# Side-chain replacements in a nanobody against a RelE/ParE family toxin

The target was a RelE/ParE family toxin of a type II toxin-antitoxin system from Pseudomonadota.

Target sequence: MSRVFKTRYFSRWMRKTALTDPALCAAVEEMRCGLVDADLGGGVVKKRVALPGRGKSGGARTLVATRLGNRWFFVFGFEKSARANISAVELEALQALASQLLARTPAQLNKAVEDGFLQEICHERQDPHQTSRQESDP

Starting nanobody, numbered sequentially along its chain: QVQLQESGGGLVQPGGSLRLSCAASGSISSLFLFGWYRQAPGKQRELVAAITRKGTTDYADSVKGRFTISRDNAKNTVYLQMNSLKPEDTAVYYCTANDLLYDKKYWGQGTQVTVSS

Predicted starting complex, target first:
């Protein structure tokens, strides 16, 4: 089962764009099939994500921390119209962040979501009727 | 909490040199991206240089080849060596630390650099 997250920085940046969580989830499915735009090393890949009414060439570029395909962290983003590429300083800083995120245990990731440092997305397997059952006895 | 304290500003003639220092104290993270920003009178604050813990650097085009950012990880101190100074470099220079994990940016109080004959 794959888990997908946004960092606090990415979420704040994303709110200034036309990106949507479903678009990010579709991008993860493509990356699971090996469709990345560049492997930048250190657990970081570049992935273009389409904006509504635009193709991928006119969309946002995202940097995603992943290793072995079962954890996906959106850590950085920019629109092509705003800048041509990420700087070497930004990439190295994001590779260091990726190393820390990818080393976290499931419990540490759950804590990070609870603390608001990460936002988990792509909950397509959540069973809706389980959310209502449990104010009674354990 | 992180505190940043700049020093080394002053008045210098065109063509001169200055070295700014930024001492960081408090809870310093290995993920911090350190940098220098400057703000000239009536202008917006702009990035001058940035440096990672491993020493990778980036510079604004206007200072490339003249300014050098460096850091001493043991002292948690960041430096900006400014050579071949021009009147256009006159500004308040701010040290920054960007915490990429928690999306938080720390600023020093600034140090004035004035390049004038």
């Amino acid at each position: 089962m794959s888990r997908v997250f946004k960092t606090r920085y990415f979420s704040r940046w994303m709110r200034k764009t036309a990106l949507t969580d479903p678009a990010l989830c579709a991008a993860v499915e493509e990356m699971r099939c090996g469709l990345v735009d560049a492997d930048l090393g250190g657990g970081v890949v570049k992935k273009r994500v389409a904006l509504p009414g635009r193709g991928k060439s006119g969309g946002a570029r995202t940097l995603v921390a992943t290793r072995l395909g079962n954890r996906w962290f959106f850590v950085f983003g920019f629109e092509k119209s705003a800048r041509a590429n990420i700087s070497a300083v930004e990439l190295e800083a994001l590779q260091a962040l990726a190393s820390q995120l990818l080393a976290r245990t499931p419990a540490q990731l759950n804590k990070a979501v609870e603390d608001g440092f990460l936002q988990e997305i792509c909950h397509e397997r959540q069973d809706p009727h389980q959310t209502s059952r449990q104010e009674s006895d354990p | 909490q992180v505190q940043l304290q700049e020093s080394g500003g002053g008045l210098v003639q065109p063509g001169g040199s200055l070295r700014l220092s930024c001492a960081a104290s408090g809870s310093i993270s290995s993920l911090f991206l350190f940098g220098w920003y400057r703000q000239a009178p009536g202008k917006q604050r702009e990035l001058v240089a940035a440096i990672t813990r491993k020493g990778t650097t980036d510079y604004a085009d206007s200072v490339k080849g003249r300014f050098t950012i460096s850091r001493d990880n043991a002292k948690n101190t960041v430096y900006l060596q400014m050579n071949s100074l021009k009147p256009e470099d006159t500004a308040v220079y701010y040290c920054t630390a960007n915490d990429l994990l928690y999306d938080k940016k720390y600023w020093g109080q600034g140090t004035q650099v004035t390049v004038s004959s």

All structures and binding outcomes described here were computed, not measured.

1. In silico, F32→L left affinity for the target about the same. In the binder's CDR1 loop, F32 had made no steady contact, whereas L32 lay against target A96, L97 and Q100. The neighboring binder residue L31 gave up those same contacts, so one leucine appeared simply to have taken over from another. The starting design remained the parent sequence.

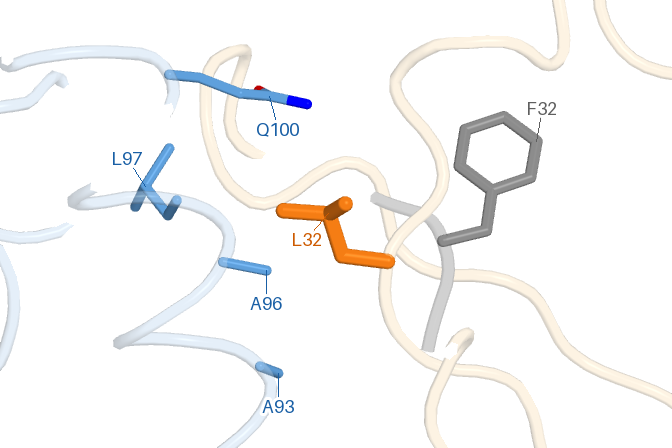
F32→L beside target A93, A96, L97 and Q100, with the old side chain in gray, the new one in orange and target residues in blue. Here and below, any dashes link polar atoms that lie close in one sampled model; some don't hold up in repeat predictions, and the text doesn't count them.

2. The takeaway for T52→D was that predicted binding deteriorated sharply. In CDR2, T52 had rested against target V89 and E92 and formed a hydrogen bond to E92. The variant could not be placed reliably on the target, so its contacts were unknown. A likely explanation was that aspartate exchanged a hydrogen-bond donor for a negative charge beside the negative glutamate. The parent sequence kept T52.

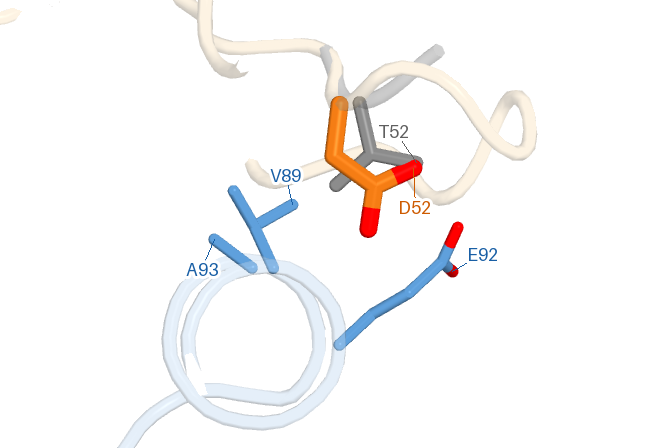
T52→D laid onto the pose of the parent sequence, with target V89, E92 and A93.

3. With T56→H, the modelled hold of the binder on the target loosened greatly. Binder T56 had touched target A88 and V89 and supplied a second hydrogen bond to E92. No dependable binding arrangement emerged for the variant. The rigid histidine ring may have been unable to present a donor to the glutamate at a suitable angle, although this remained conjecture. The replacement was dropped.

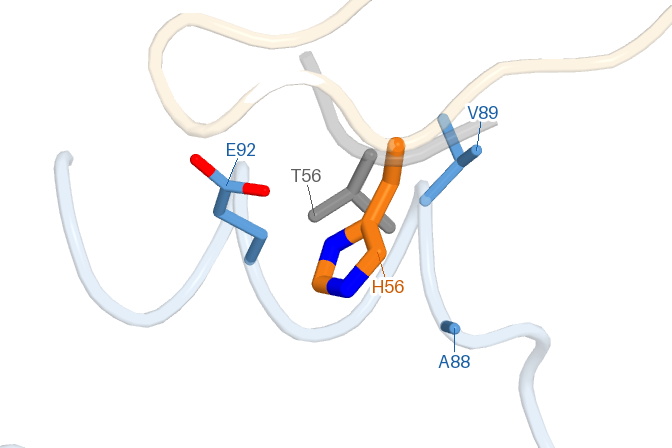
T56→H with target A88, V89 and E92.

4. The interface after D103→N was predicted to be far less stable. In CDR3, D103 had sat against target R8 and Y9 and formed a salt bridge with R12, but N103 retained only the contact with Y9. Because asparagine is nearly the same size as aspartate but neutral, the result suggested that this arginine-bearing helix needed a negatively charged partner. D103 was retained.

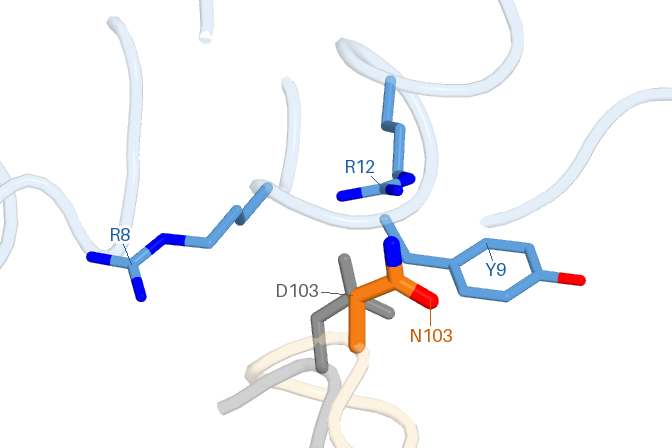
D103→N with target R8, Y9 and R12.

5. Once Y102→R was made, the binder was expected to bind the target better. Both the tyrosine and the arginine at this CDR3 position leaned on target F117, so the contacts did not explain the gain. Arginine can lay its long chain and positive charge against an aromatic ring, which offered one possible reason. This variant became the parent sequence.

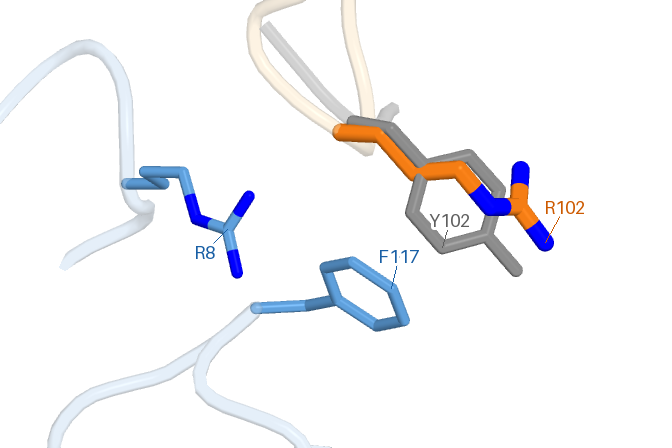
Y102→R with target R8 and F117.

6. L100→F probably left the binder binding about as tightly, according to the prediction. In CDR3, L100 had touched only target A93, while F100 also reached Y9, F76 and L94. Binder L101 gained contact with target F117, and binder D103 added packing against target R12. The broader contact brought no evident benefit, and L100 stayed in the parent sequence.

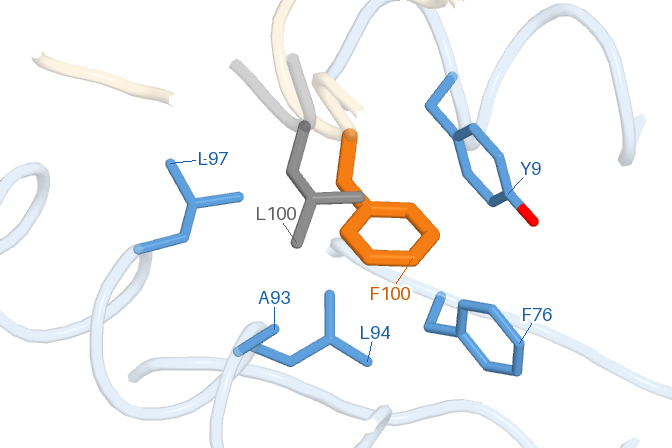
L100→F with target Y9, F76, A93, L94 and L97.

7. In silico, L100→M made little difference to affinity. The flexible methionine settled against target L94 in place of A93. Leucine, phenylalanine and methionine had now performed alike, which suggested that this position tolerated hydrophobic side chains of several shapes. The parent sequence was unchanged.

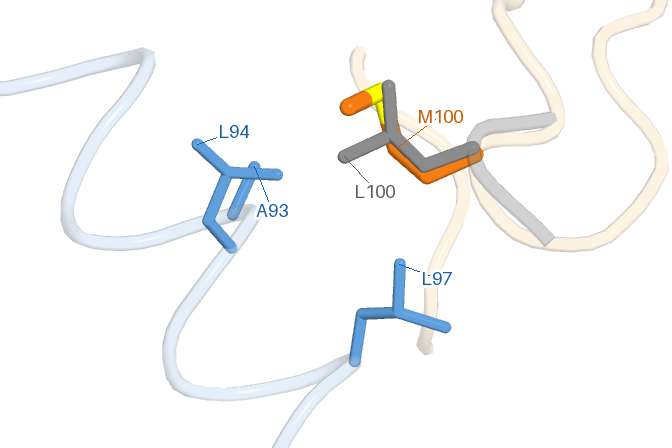
L100→M with target A93, L94 and L97.

8. For L101→F in the binder, the upshot was that predicted binding held steady. The CDR3 leucine had contacted target L97. Phenylalanine kept that contact and extended to target L101, R104, F117 and L118. This largely hydrophobic patch seemed to have room for a ring, but occupying it gave no clear advantage in this parent sequence, and the variant was set aside.

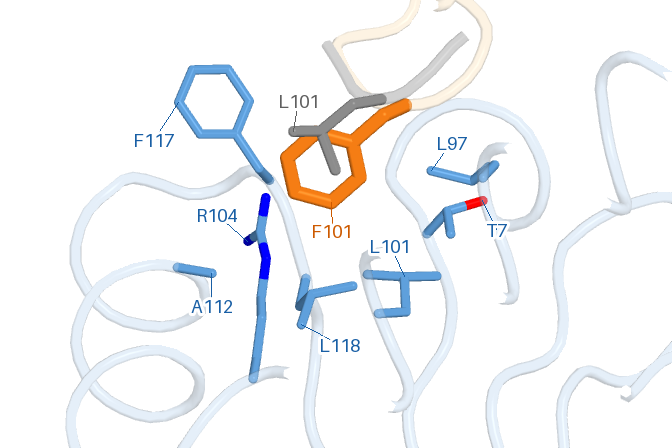
Binder L101→F with target L97, L101, R104, A112, F117 and L118.

9. With T52→I, the binder's computed grip on the target became much weaker. Isoleucine touched target E92 and A93 but lost threonine's contact with V89 and its hydrogen bond to E92. Nearby, packing against target E92 passed from binder K54 to binder T56. Isoleucine is branched like threonine but has no hydroxyl, so this result and that of T52→D both pointed to a need for a small hydrogen-bond donor. T52 was again retained.

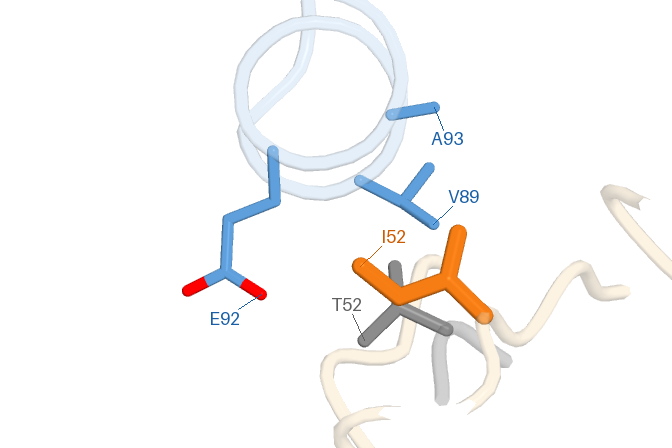
T52→I with target V89, E92 and A93.

10. The modelled interface after R102→K was plausibly as stable as before. Lysine maintained the contact with target F117 and made a backbone hydrogen bond to target R8, while binder S30 gained a hydrogen bond to target Q100. Either long, positively charged side chain appeared to serve, and the added bonds brought no clear gain. The parent sequence kept R102.

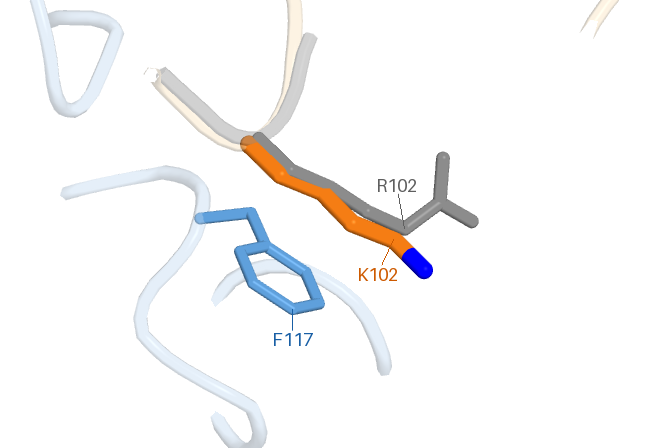
R102→K with target F117.

11. When F32→L was made again, now in the parent sequence carrying R102, the binder was predicted to bind better. As in variant 1, L32 replaced a phenylalanine with no steady contact and took over target A96, L97 and Q100 from binder L31. This time, binder L101 also gained contact with target F117. The value of the leucine may therefore have depended on how CDR3 sat, although the contacts did not establish a link. The new parent sequence carried F32→L and Y102→R.

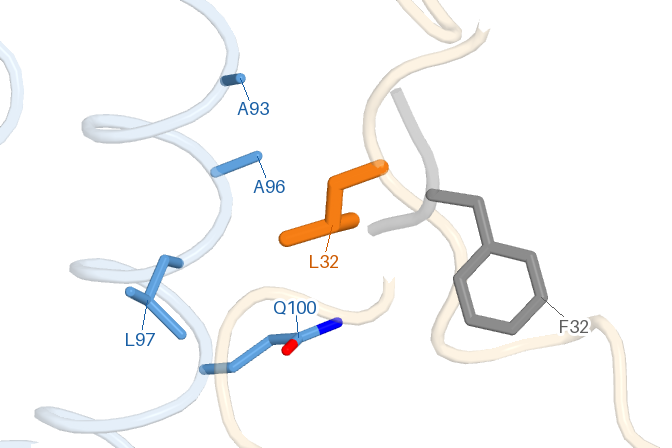
F32→L with target A93, A96, L97 and Q100.

12. By the prediction, R102→F probably left the binder binding far less tightly. Phenylalanine still touched target F117, but the backbone hydrogen bond that R102 made to target R8 in this parent sequence disappeared. Binder L32 also lost target Q100, while binder L101 gained target L97. Taken with the tyrosine and lysine results, this suggested that a flexible, positive side chain suited the position better than an aromatic one. The replacement was not kept.

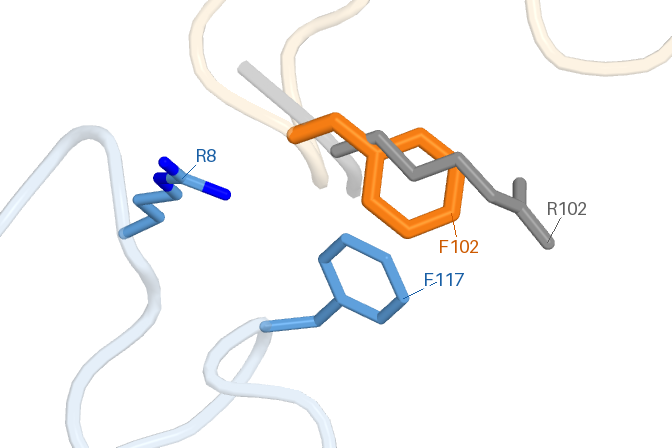
R102→F with target R8 and F117.

13. In silico, the paired binder replacements T56→R and L101→F raised affinity for the target. R56 preserved threonine's contacts with target A88 and V89, lay along E92, and formed a salt bridge with it in place of the hydrogen bond. Binder L101 had touched only target F117, whereas F101 also met target L101, R104, A112 and L118. The backbone hydrogen bond from binder R102 to target R8 was lost. Charge pairing, fuller hydrophobic packing or both could have produced the gain. L101→F alone had been neutral, but in a different parent sequence, so neither replacement could be given the credit. Both were carried forward.

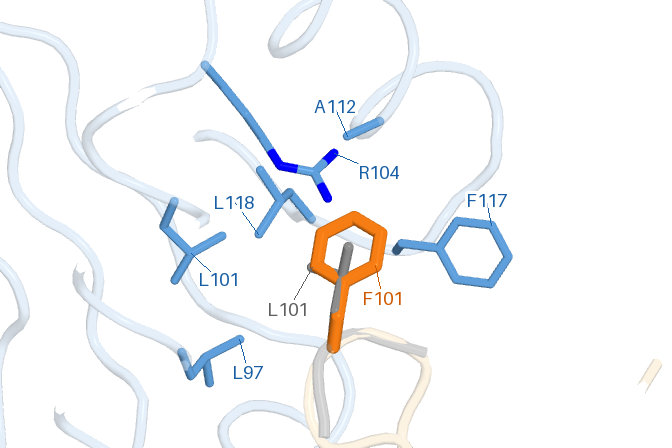
Binder L101→F with target L97, L101, R104, A112, F117 and L118.

14. The takeaway for D103→E was a steep decline in predicted binding. Glutamate kept the salt bridge with target R12 and lay against Y9 and R12, but lost aspartate's contact with R8. Binder F101 also traded target A112 for L97. Negative charge alone thus seemed insufficient, and the extra methylene group may have disturbed the seating of CDR3. The parent sequence kept D103.

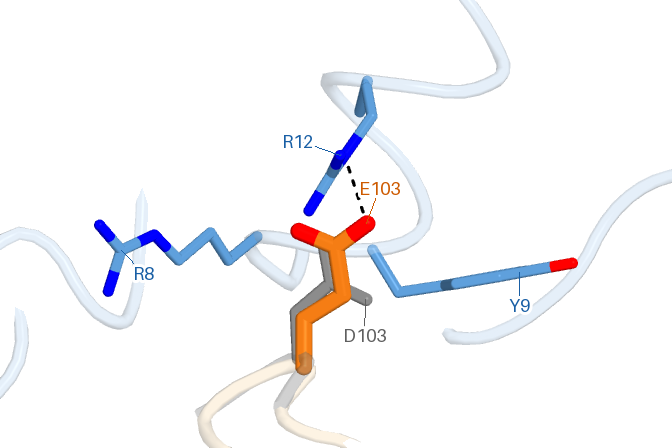
D103→E with target R8, Y9 and R12.

15. With R102→S, the predicted hold on the target loosened. Serine, like arginine, touched target F117, and it added a backbone hydrogen bond to target R8, while binder F101 exchanged target A112 for L97. The added bond apparently could not make up for the loss of the long, charged side chain, and R102 was retained.

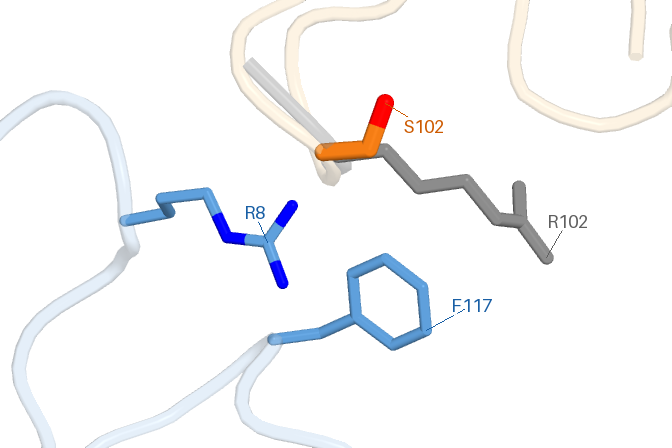
R102→S with target R8 and F117.

The best design overall was variant 13, which carried F32→L, T56→R, L101→F and Y102→R. It was predicted to bind far better than the starting nanobody, and its interface was modelled with confidence.

Final sequence: QVQLQESGGGLVQPGGSLRLSCAASGSISSLLLFGWYRQAPGKQRELVAAITRKGRTDYADSVKGRFTISRDNAKNTVYLQMNSLKPEDTAVYYCTANDLFRDKKYWGQGTQVTVSS

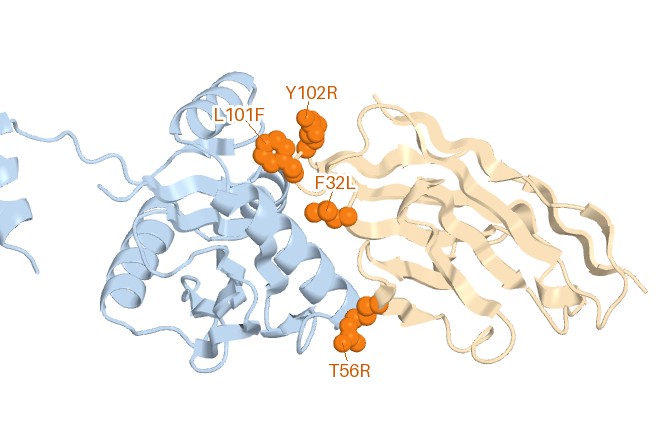
The whole final complex, with the target in pale blue, the binder in pale orange and the side chains that differ from the start as orange spheres.

The predictions favored a binder with two closely fitted polar anchors. At target E92, they favored threonine at binder position 52, together with arginine at 56, which was tested only alongside F101. At target R8, Y9 and R12, they favored aspartate at binder position 103, where both charge and length appeared to matter. Beside target F117, binder position 102 did best with a long, positive side chain, either arginine or lysine.

Most of the remaining interface was nonpolar packing. Leucine at binder position 32 covered target A96, L97 and Q100 and helped once R102 was present. Phenylalanine at binder position 101 occupied the patch around target F117 and L118, and position 100 accepted leucine, methionine or phenylalanine about equally. The predictions argued against aspartate or isoleucine at binder position 52, histidine at 56, aromatic residues or serine at 102, and asparagine or glutamate at 103. Additional contacts alone were not a dependable sign of better predicted binding.